# Antibody substitutions against bifunctional coenzyme PQQ synthesis protein C/D

This site posed a problem of mixed chemistry: an antibody had to accommodate several arginines, acidic side chains and exposed hydrophobic residues on one surface. The target was bifunctional coenzyme PQQ synthesis protein C/D from Pseudonocardiaceae, possibly a single domain of it. All structures and binding effects described here were predicted computationally, and none was measured.

Target sequence: MAKPKLRTGVRLTYDRTRETHVLLFPEGVLVPNATAAAVLGLCDGEATVEEITASLGERYSGVRTQEVVALLEKLADRQVVRWT

Starting antibody Fv: VH: QVQLVQSGAEVKKPGASVKVSCKASGYSFLESSFNWVRQAPRQGLEWMGMIDPEDGDTRYAQKFKDRVTMTRDTSTSTVYMELSSLRSEDTAVYYCARFIAKPEGIRPEVYWGQGTLVTVSS VL: DIVMTQTPLSLSVTPGQPASISCRSSESLLGDEEMLALYWYLHKPGQPPQLLIYLVSNLDSGVPDRFSGSGSGTDFTLKISRVEAEDVGVYYCMQTVEFPYTFGGGTKVEIK

Structure prediction before any mutation:
Amino acid sequence: MAKPKLRTGVRLTYDRTRETHVLLFPEGVLVPNATAAAVLGLCDGEATVEEITASLGERYSGVRTQEVVALLEKLADRQVVRWT
Amino acid sequence: QVQLVQSGAEVKKPGASVKVSCKASGYSFLESSFNWVRQAPRQGLEWMGMIDPEDGDTRYAQKFKDRVTMTRDTSTSTVYMELSSLRSEDTAVYYCARFIAKPEGIRPEVYWGQGTLVTVSS
Amino acid sequence: DIVMTQTPLSLSVTPGQPASISCRSSESLLGDEEMLALYWYLHKPGQPPQLLIYLVSNLDSGVPDRFSGSGSGTDFTLKISRVEAEDVGVYYCMQTVEFPYTFGGGTKVEIK
Repeated sequence: MAKPKLRTGVRLTYDRTRETHVLLFPEGVLVPNATAAAVLGLCDGEATVEEITASLGERYSGVRTQEVVALLEKLADRQVVRWT
Repeated sequence: QVQLVQSGAEVKKPGASVKVSCKASGYSFLESSFNWVRQAPRQGLEWMGMIDPEDGDTRYAQKFKDRVTMTRDTSTSTVYMELSSLRSEDTAVYYCARFIAKPEGIRPEVYWGQGTLVTVSS
Repeated sequence: DIVMTQTPLSLSVTPGQPASISCRSSESLLGDEEMLALYWYLHKPGQPPQLLIYLVSNLDSGVPDRFSGSGSGTDFTLKISRVEAEDVGVYYCMQTVEFPYTFGGGTKVEIK
């Protein structure tokens, strides 16, 4: 099972001005919703999608692997995440 | 100091291929992607694609997808852009560029190679 | 693909006078998730492109404060409060919201 990792030069950080987490990359800033931020925070290249889904299930009800995969594919299309 | 040095100007005939190199120094080769941008005479800037040097993953603009190949050589800290089946409209200055996000703040550092003139003529 | 449309195509400006360049995107650069991915470059003859404005409205290091950027959604503007001889070149907006990254068609600024 593929393991998602933030691309080099991409980081998730807390922005005090916006009072939320932001995803910073050289070409832009993305302000993710709470679920996306939680997924991105687990993208360390060591956790599988199934393990990320399980971790989210401890905090959020109704999280499905298919939805996590769809989100990660969208982020990979944006060059935010890569598969290891 | 971050530097991108490109290979020299080339003259090619229609139907040939060209391979432009971009050697990086002054920053970790693997830690940010490289973009290729060109400008043809009397035309604007045009993004061609990018390569992540860490895993070799690429994204190409649809216009070039069937003719462009971007590669890297980690041992020489060099990326390449190869354009095949050249046409006269491929005459342009080709740039490599590197966008680097610093750990603090949101300001990018943007570095450009000096450009490589490719002339396609019969 | 997101099409970036710049107007005007060219400007001829008396030194010291203002200039304004418009950039419109074919799709909103704001979605359900906010994206701040609009850039302005100056391309002078014989040089690589020079970053002026990043993320809509922020001046790059060393760029004079006579330059300013603004806008949101689909409409973006670069202003030069007093055009100087060194400002001659072609100005491009660029979006990096999605691949392929796209530039506007360019606005040539000249001194008359």

Residues were numbered sequentially along each chain, without an antibody numbering scheme. Each mutant was compared with the parent sequence, meaning the best design up to that point.

## Mutant 1

Heavy-chain E to Y at position 31 was computed to be neutral and was not kept. Both side chains rested against target T8 from CDR-H1, suggesting that this contact did not need a negative charge.

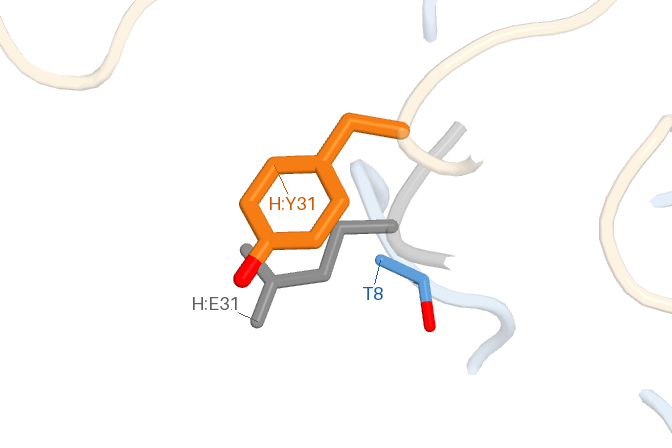
Heavy-chain E to Y at position 31 beside target T8, with the old side chain gray, the new one orange and target residues blue. In every panel, a dashed line is a polar contact in that particular model; some don't hold up in repeat predictions, and the text doesn't count them.

## Mutant 2

Light-chain E to D at position 33 made no appreciable computed difference, so the parent sequence stood. The shorter CDR-L1 acid still touched target L30 and added a salt bridge to target K74. Such pairs can yield little when water competes for the charges.

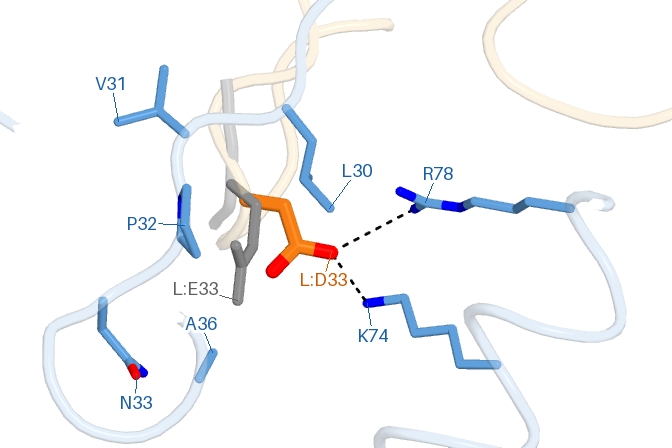
Light-chain E to D at position 33, with target residues including L30 and K74.

## Mutant 3

For light-chain L to Y at position 36, the computed effect was neutral, and leucine stayed. Either CDR-L1 residue only grazed the target near V29. Elsewhere, contacts formed with target P26 and R78, while heavy-chain E54 lost its salt bridge to target R82.

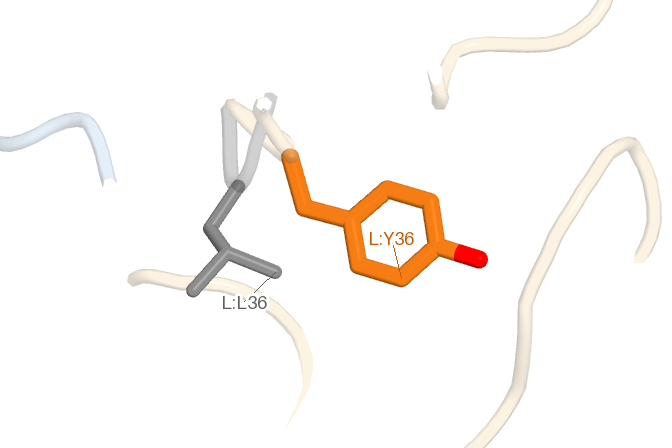
Light-chain L to Y at position 36, with the old binder superimposed on the new pose.

## Mutant 4

Heavy-chain G to W at position 105 was computed to change little and was set aside. The CDR-H3 glycine had brushed target L24, and the much larger tryptophan found no lasting partner on the target.

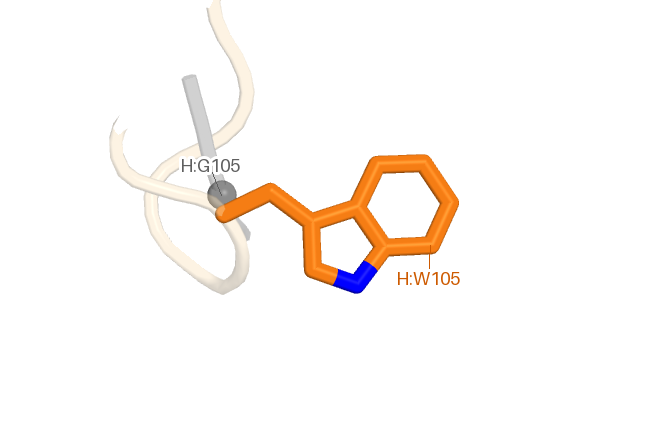
Heavy-chain G to W at position 105.

## Mutant 5

Heavy-chain E to D at position 54 was computed to be favorable and entered the parent sequence. This CDR-H2 residue kept its hydrogen bond to target T8 but gave up its packing and salt bridge with target R82. New hydrogen bonds joined heavy-chain S33 to target E27, and the backbone of light-chain T96 and V97 to target R78. The shorter acid may have let the wider interface settle better.

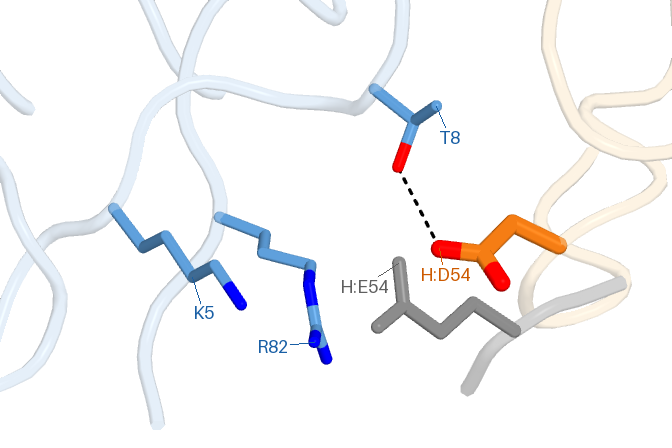
Heavy-chain E to D at position 54, with target K5, T8 and R82.

## Mutant 6

Light-chain M to P at position 35 was computed to be strongly unfavorable and was rejected. Methionine had lain against target F25 and L30, whereas the mutant could not be placed reliably on the target. Losing that hydrophobic contact or constraining the CDR-L1 backbone could have been responsible.

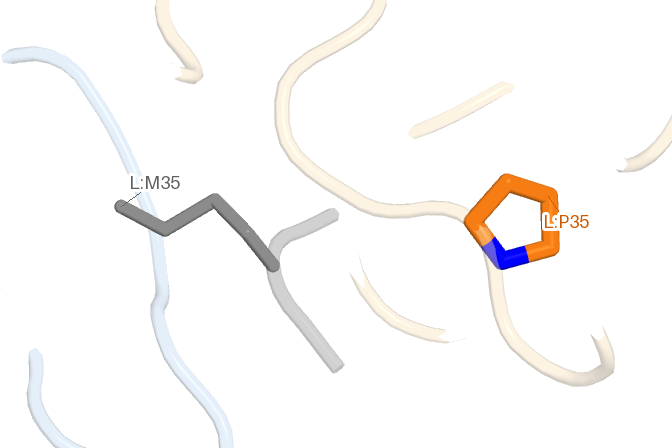
Light-chain M to P at position 35, with the old binder superimposed on the new pose.

## Mutant 7

Heavy-chain P to I at position 108 was computed to be strongly favorable, giving a new parent sequence. Proline had made no persistent target contact, but isoleucine reached target P26 and G28. Heavy-chain P103 and light-chain L36 also gained packing against target L24 and V29, respectively, although a hydrogen bond to target R11 was lost. Better coverage of the target loop and a freer CDR-H3 backbone were both plausible causes.

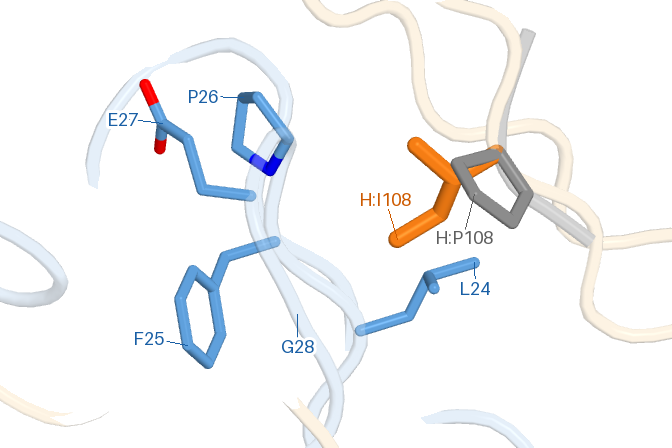
Heavy-chain P to I at position 108, with target L24 through G28.

## Mutant 8

The computed result for heavy-chain T to E at position 58 was neutral, and threonine was retained. It had only skimmed target Q79, and glutamate held no stable contact, consistent with a peripheral CDR-H2 position.

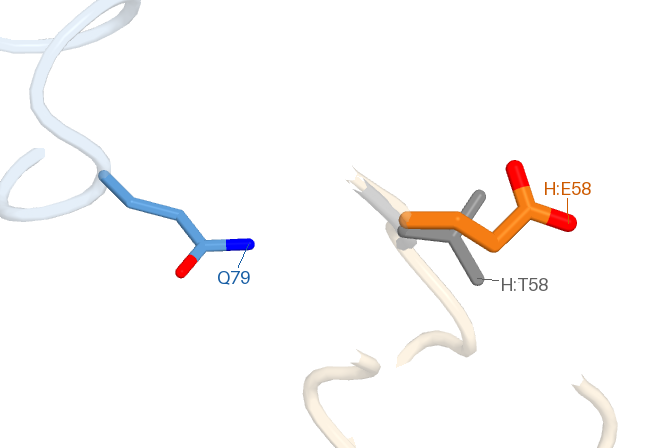
Heavy-chain T to E at position 58, with target Q79.

## Mutant 9

Heavy-chain D to N at position 52 was computed to be neutral and was not adopted. In CDR-H2, a salt bridge to target R7 became simple packing, while other contacts came and went. The charge at this position therefore appeared dispensable.

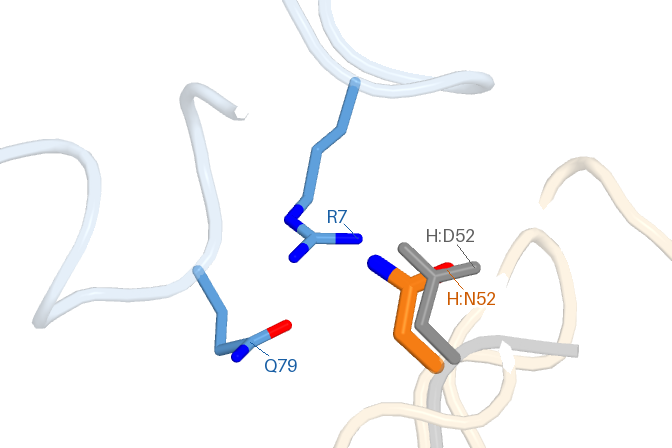
Heavy-chain D to N at position 52, with target R7 and Q79.

## Mutant 10

Light-chain F to N at position 99 was computed to be unfavorable, so phenylalanine remained. Its ring in CDR-L3 had covered target R78 and Q79, whereas asparagine hydrogen-bonded to the backbone of target D77. That bond apparently could not replace broad packing against the two long side chains.

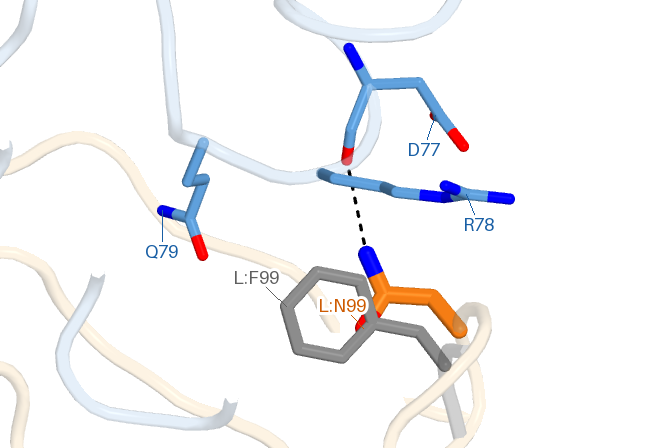
Light-chain F to N at position 99, with target D77, R78 and Q79.

## Mutant 11

With heavy-chain D to S at position 57, the computed effect was favorable, and the substitution was carried forward. Serine replaced the packing and salt bridge to target R7 with a hydrogen bond and preserved another to target Q79. Nearby, heavy-chain R59 gained contacts with target D77 and Q79. A small, uncharged hydroxyl may have fitted better in an already acidic CDR-H2.

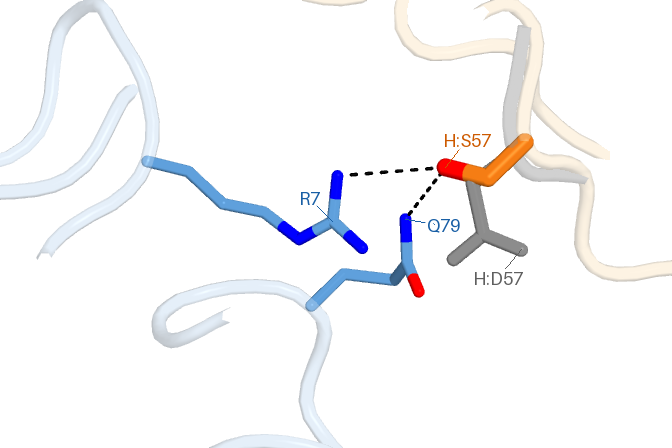
Heavy-chain D to S at position 57, with target R7 and Q79.

## Mutant 12

Heavy-chain D to Y at position 52 was computed to be unfavorable and was dropped. Tyrosine traded the salt bridge to target R7 for packing against target R7, P26 and Q79 and a hydrogen bond to target E27. However, heavy-chain N35 and R59 lost their respective hydrogen bonds to target E27 and A76. Since uncharged asparagine had been tolerated, bulk was the likelier problem.

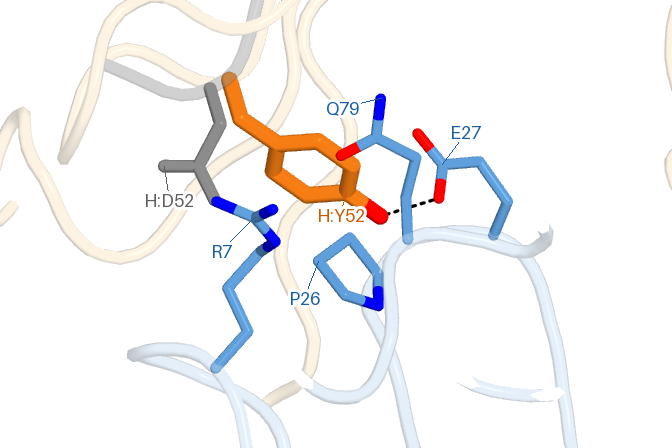
Heavy-chain D to Y at position 52, with target R7, P26, E27 and Q79.

## Mutant 13

Heavy-chain F to R at position 99 gave an unfavorable computed result, leaving the parent sequence unchanged. Arginine maintained the CDR-H3 packing against target P26 and E27 and formed a salt bridge with the latter, which lost its hydrogen bond to heavy-chain N35. Accommodating a large charged group here may have cost more than the pairing returned.

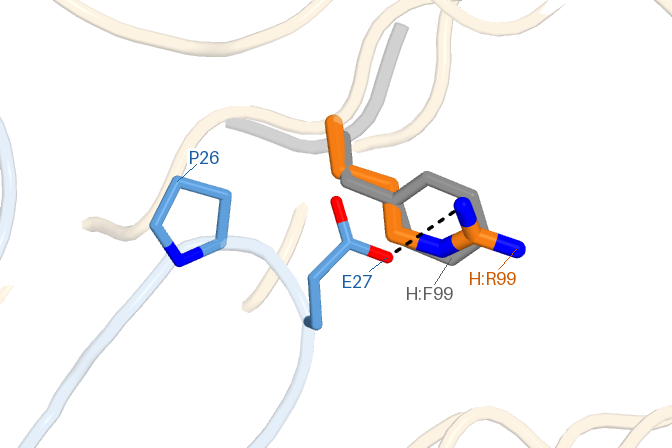
Heavy-chain F to R at position 99, with target P26 and E27.

## Mutant 14

Heavy-chain S to R at position 33 was computed to be neutral, and serine stayed. Its hydrogen bond to target E27 became a salt bridge, with added contacts to target P26 and Q79. Those gains were perhaps offset by repulsion from target R7 and by hydrogen bonds lost at heavy-chain N35 and R59.

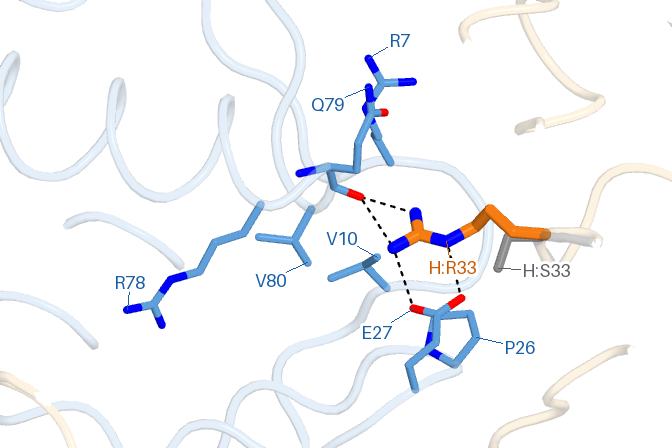
Heavy-chain S to R at position 33, with target residues including R7, P26, E27 and Q79.

## Mutant 15

Heavy-chain F to S at position 99 left the prediction essentially unchanged and was not kept. Serine still met target P26 and E27, and heavy-chain A101 gained contacts with target R11 and F25. The aromatic ring thus seemed unnecessary here.

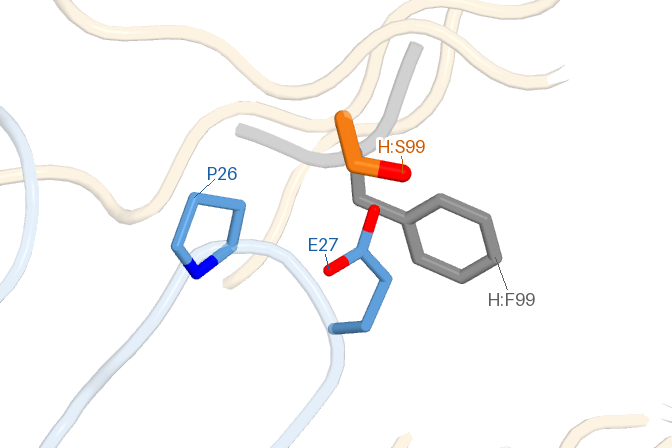
Heavy-chain F to S at position 99, with target P26 and E27.

## Mutant 16

Heavy-chain E to G at position 31 was computed to be unfavorable and was discarded. Packing against target T8 dwindled to a glancing contact, and heavy-chain S32 and R59 also lost interactions. Given that tyrosine had been tolerated, the position probably needed a side chain to reach the target or steady CDR-H1.

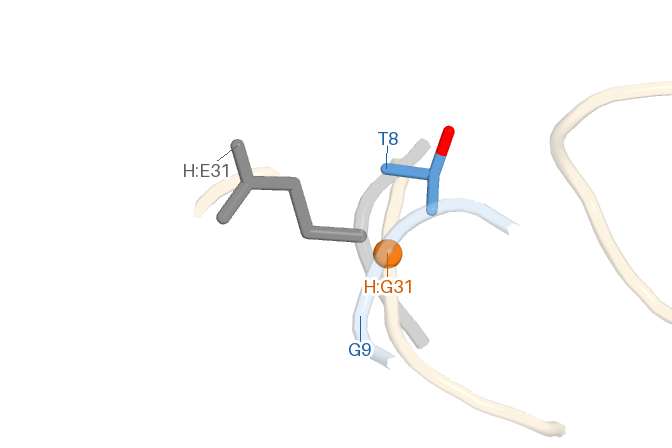
Heavy-chain E to G at position 31, with target T8 and G9.

## The resulting design

The best design carried three heavy-chain substitutions: E to D at position 54, D to S at position 57 and P to I at position 108. Together they were computed to be strongly favorable relative to the start, with a confidently predicted interface.

Final sequence: VH: QVQLVQSGAEVKKPGASVKVSCKASGYSFLESSFNWVRQAPRQGLEWMGMIDPDDGSTRYAQKFKDRVTMTRDTSTSTVYMELSSLRSEDTAVYYCARFIAKPEGIRIEVYWGQGTLVTVSS VL: DIVMTQTPLSLSVTPGQPASISCRSSESLLGDEEMLALYWYLHKPGQPPQLLIYLVSNLDSGVPDRFSGSGSGTDFTLKISRVEAEDVGVYYCMQTVEFPYTFGGGTKVEIK

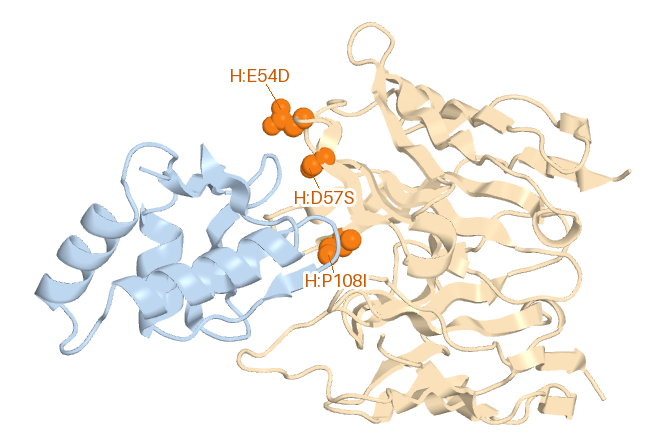
The final complex, with the target pale blue, the binder pale orange and side chains that differ from the start as orange spheres.

## What the predictions favored

The modelled interface centered on the target loop around P26 and E27. Heavy-chain S33 and N35 and light-chain Y39, T96 and Y101 hydrogen-bonded to target E27, and hydrophobic isoleucine was preferred to proline alongside it at heavy-chain position 108. The predictions also favored nonpolar packing from light-chain M35 against target F25 and L30, and from light-chain F99 against target R78 and Q79.

Near target R7 and T8, they favored compact polar heavy-chain residues: D or N at position 52, D at 54 and S at 57. Heavy-chain position 31 accepted E or Y, and heavy-chain position 99 accepted F or S.

The choices to avoid were proline at light-chain 35, asparagine at light-chain 99, and glycine at 31, tyrosine at 52 or arginine at 99 in the heavy chain. An added salt bridge was by itself a poor guide to predicted binding, which seemed to depend more on fit and on preserving neighboring contacts.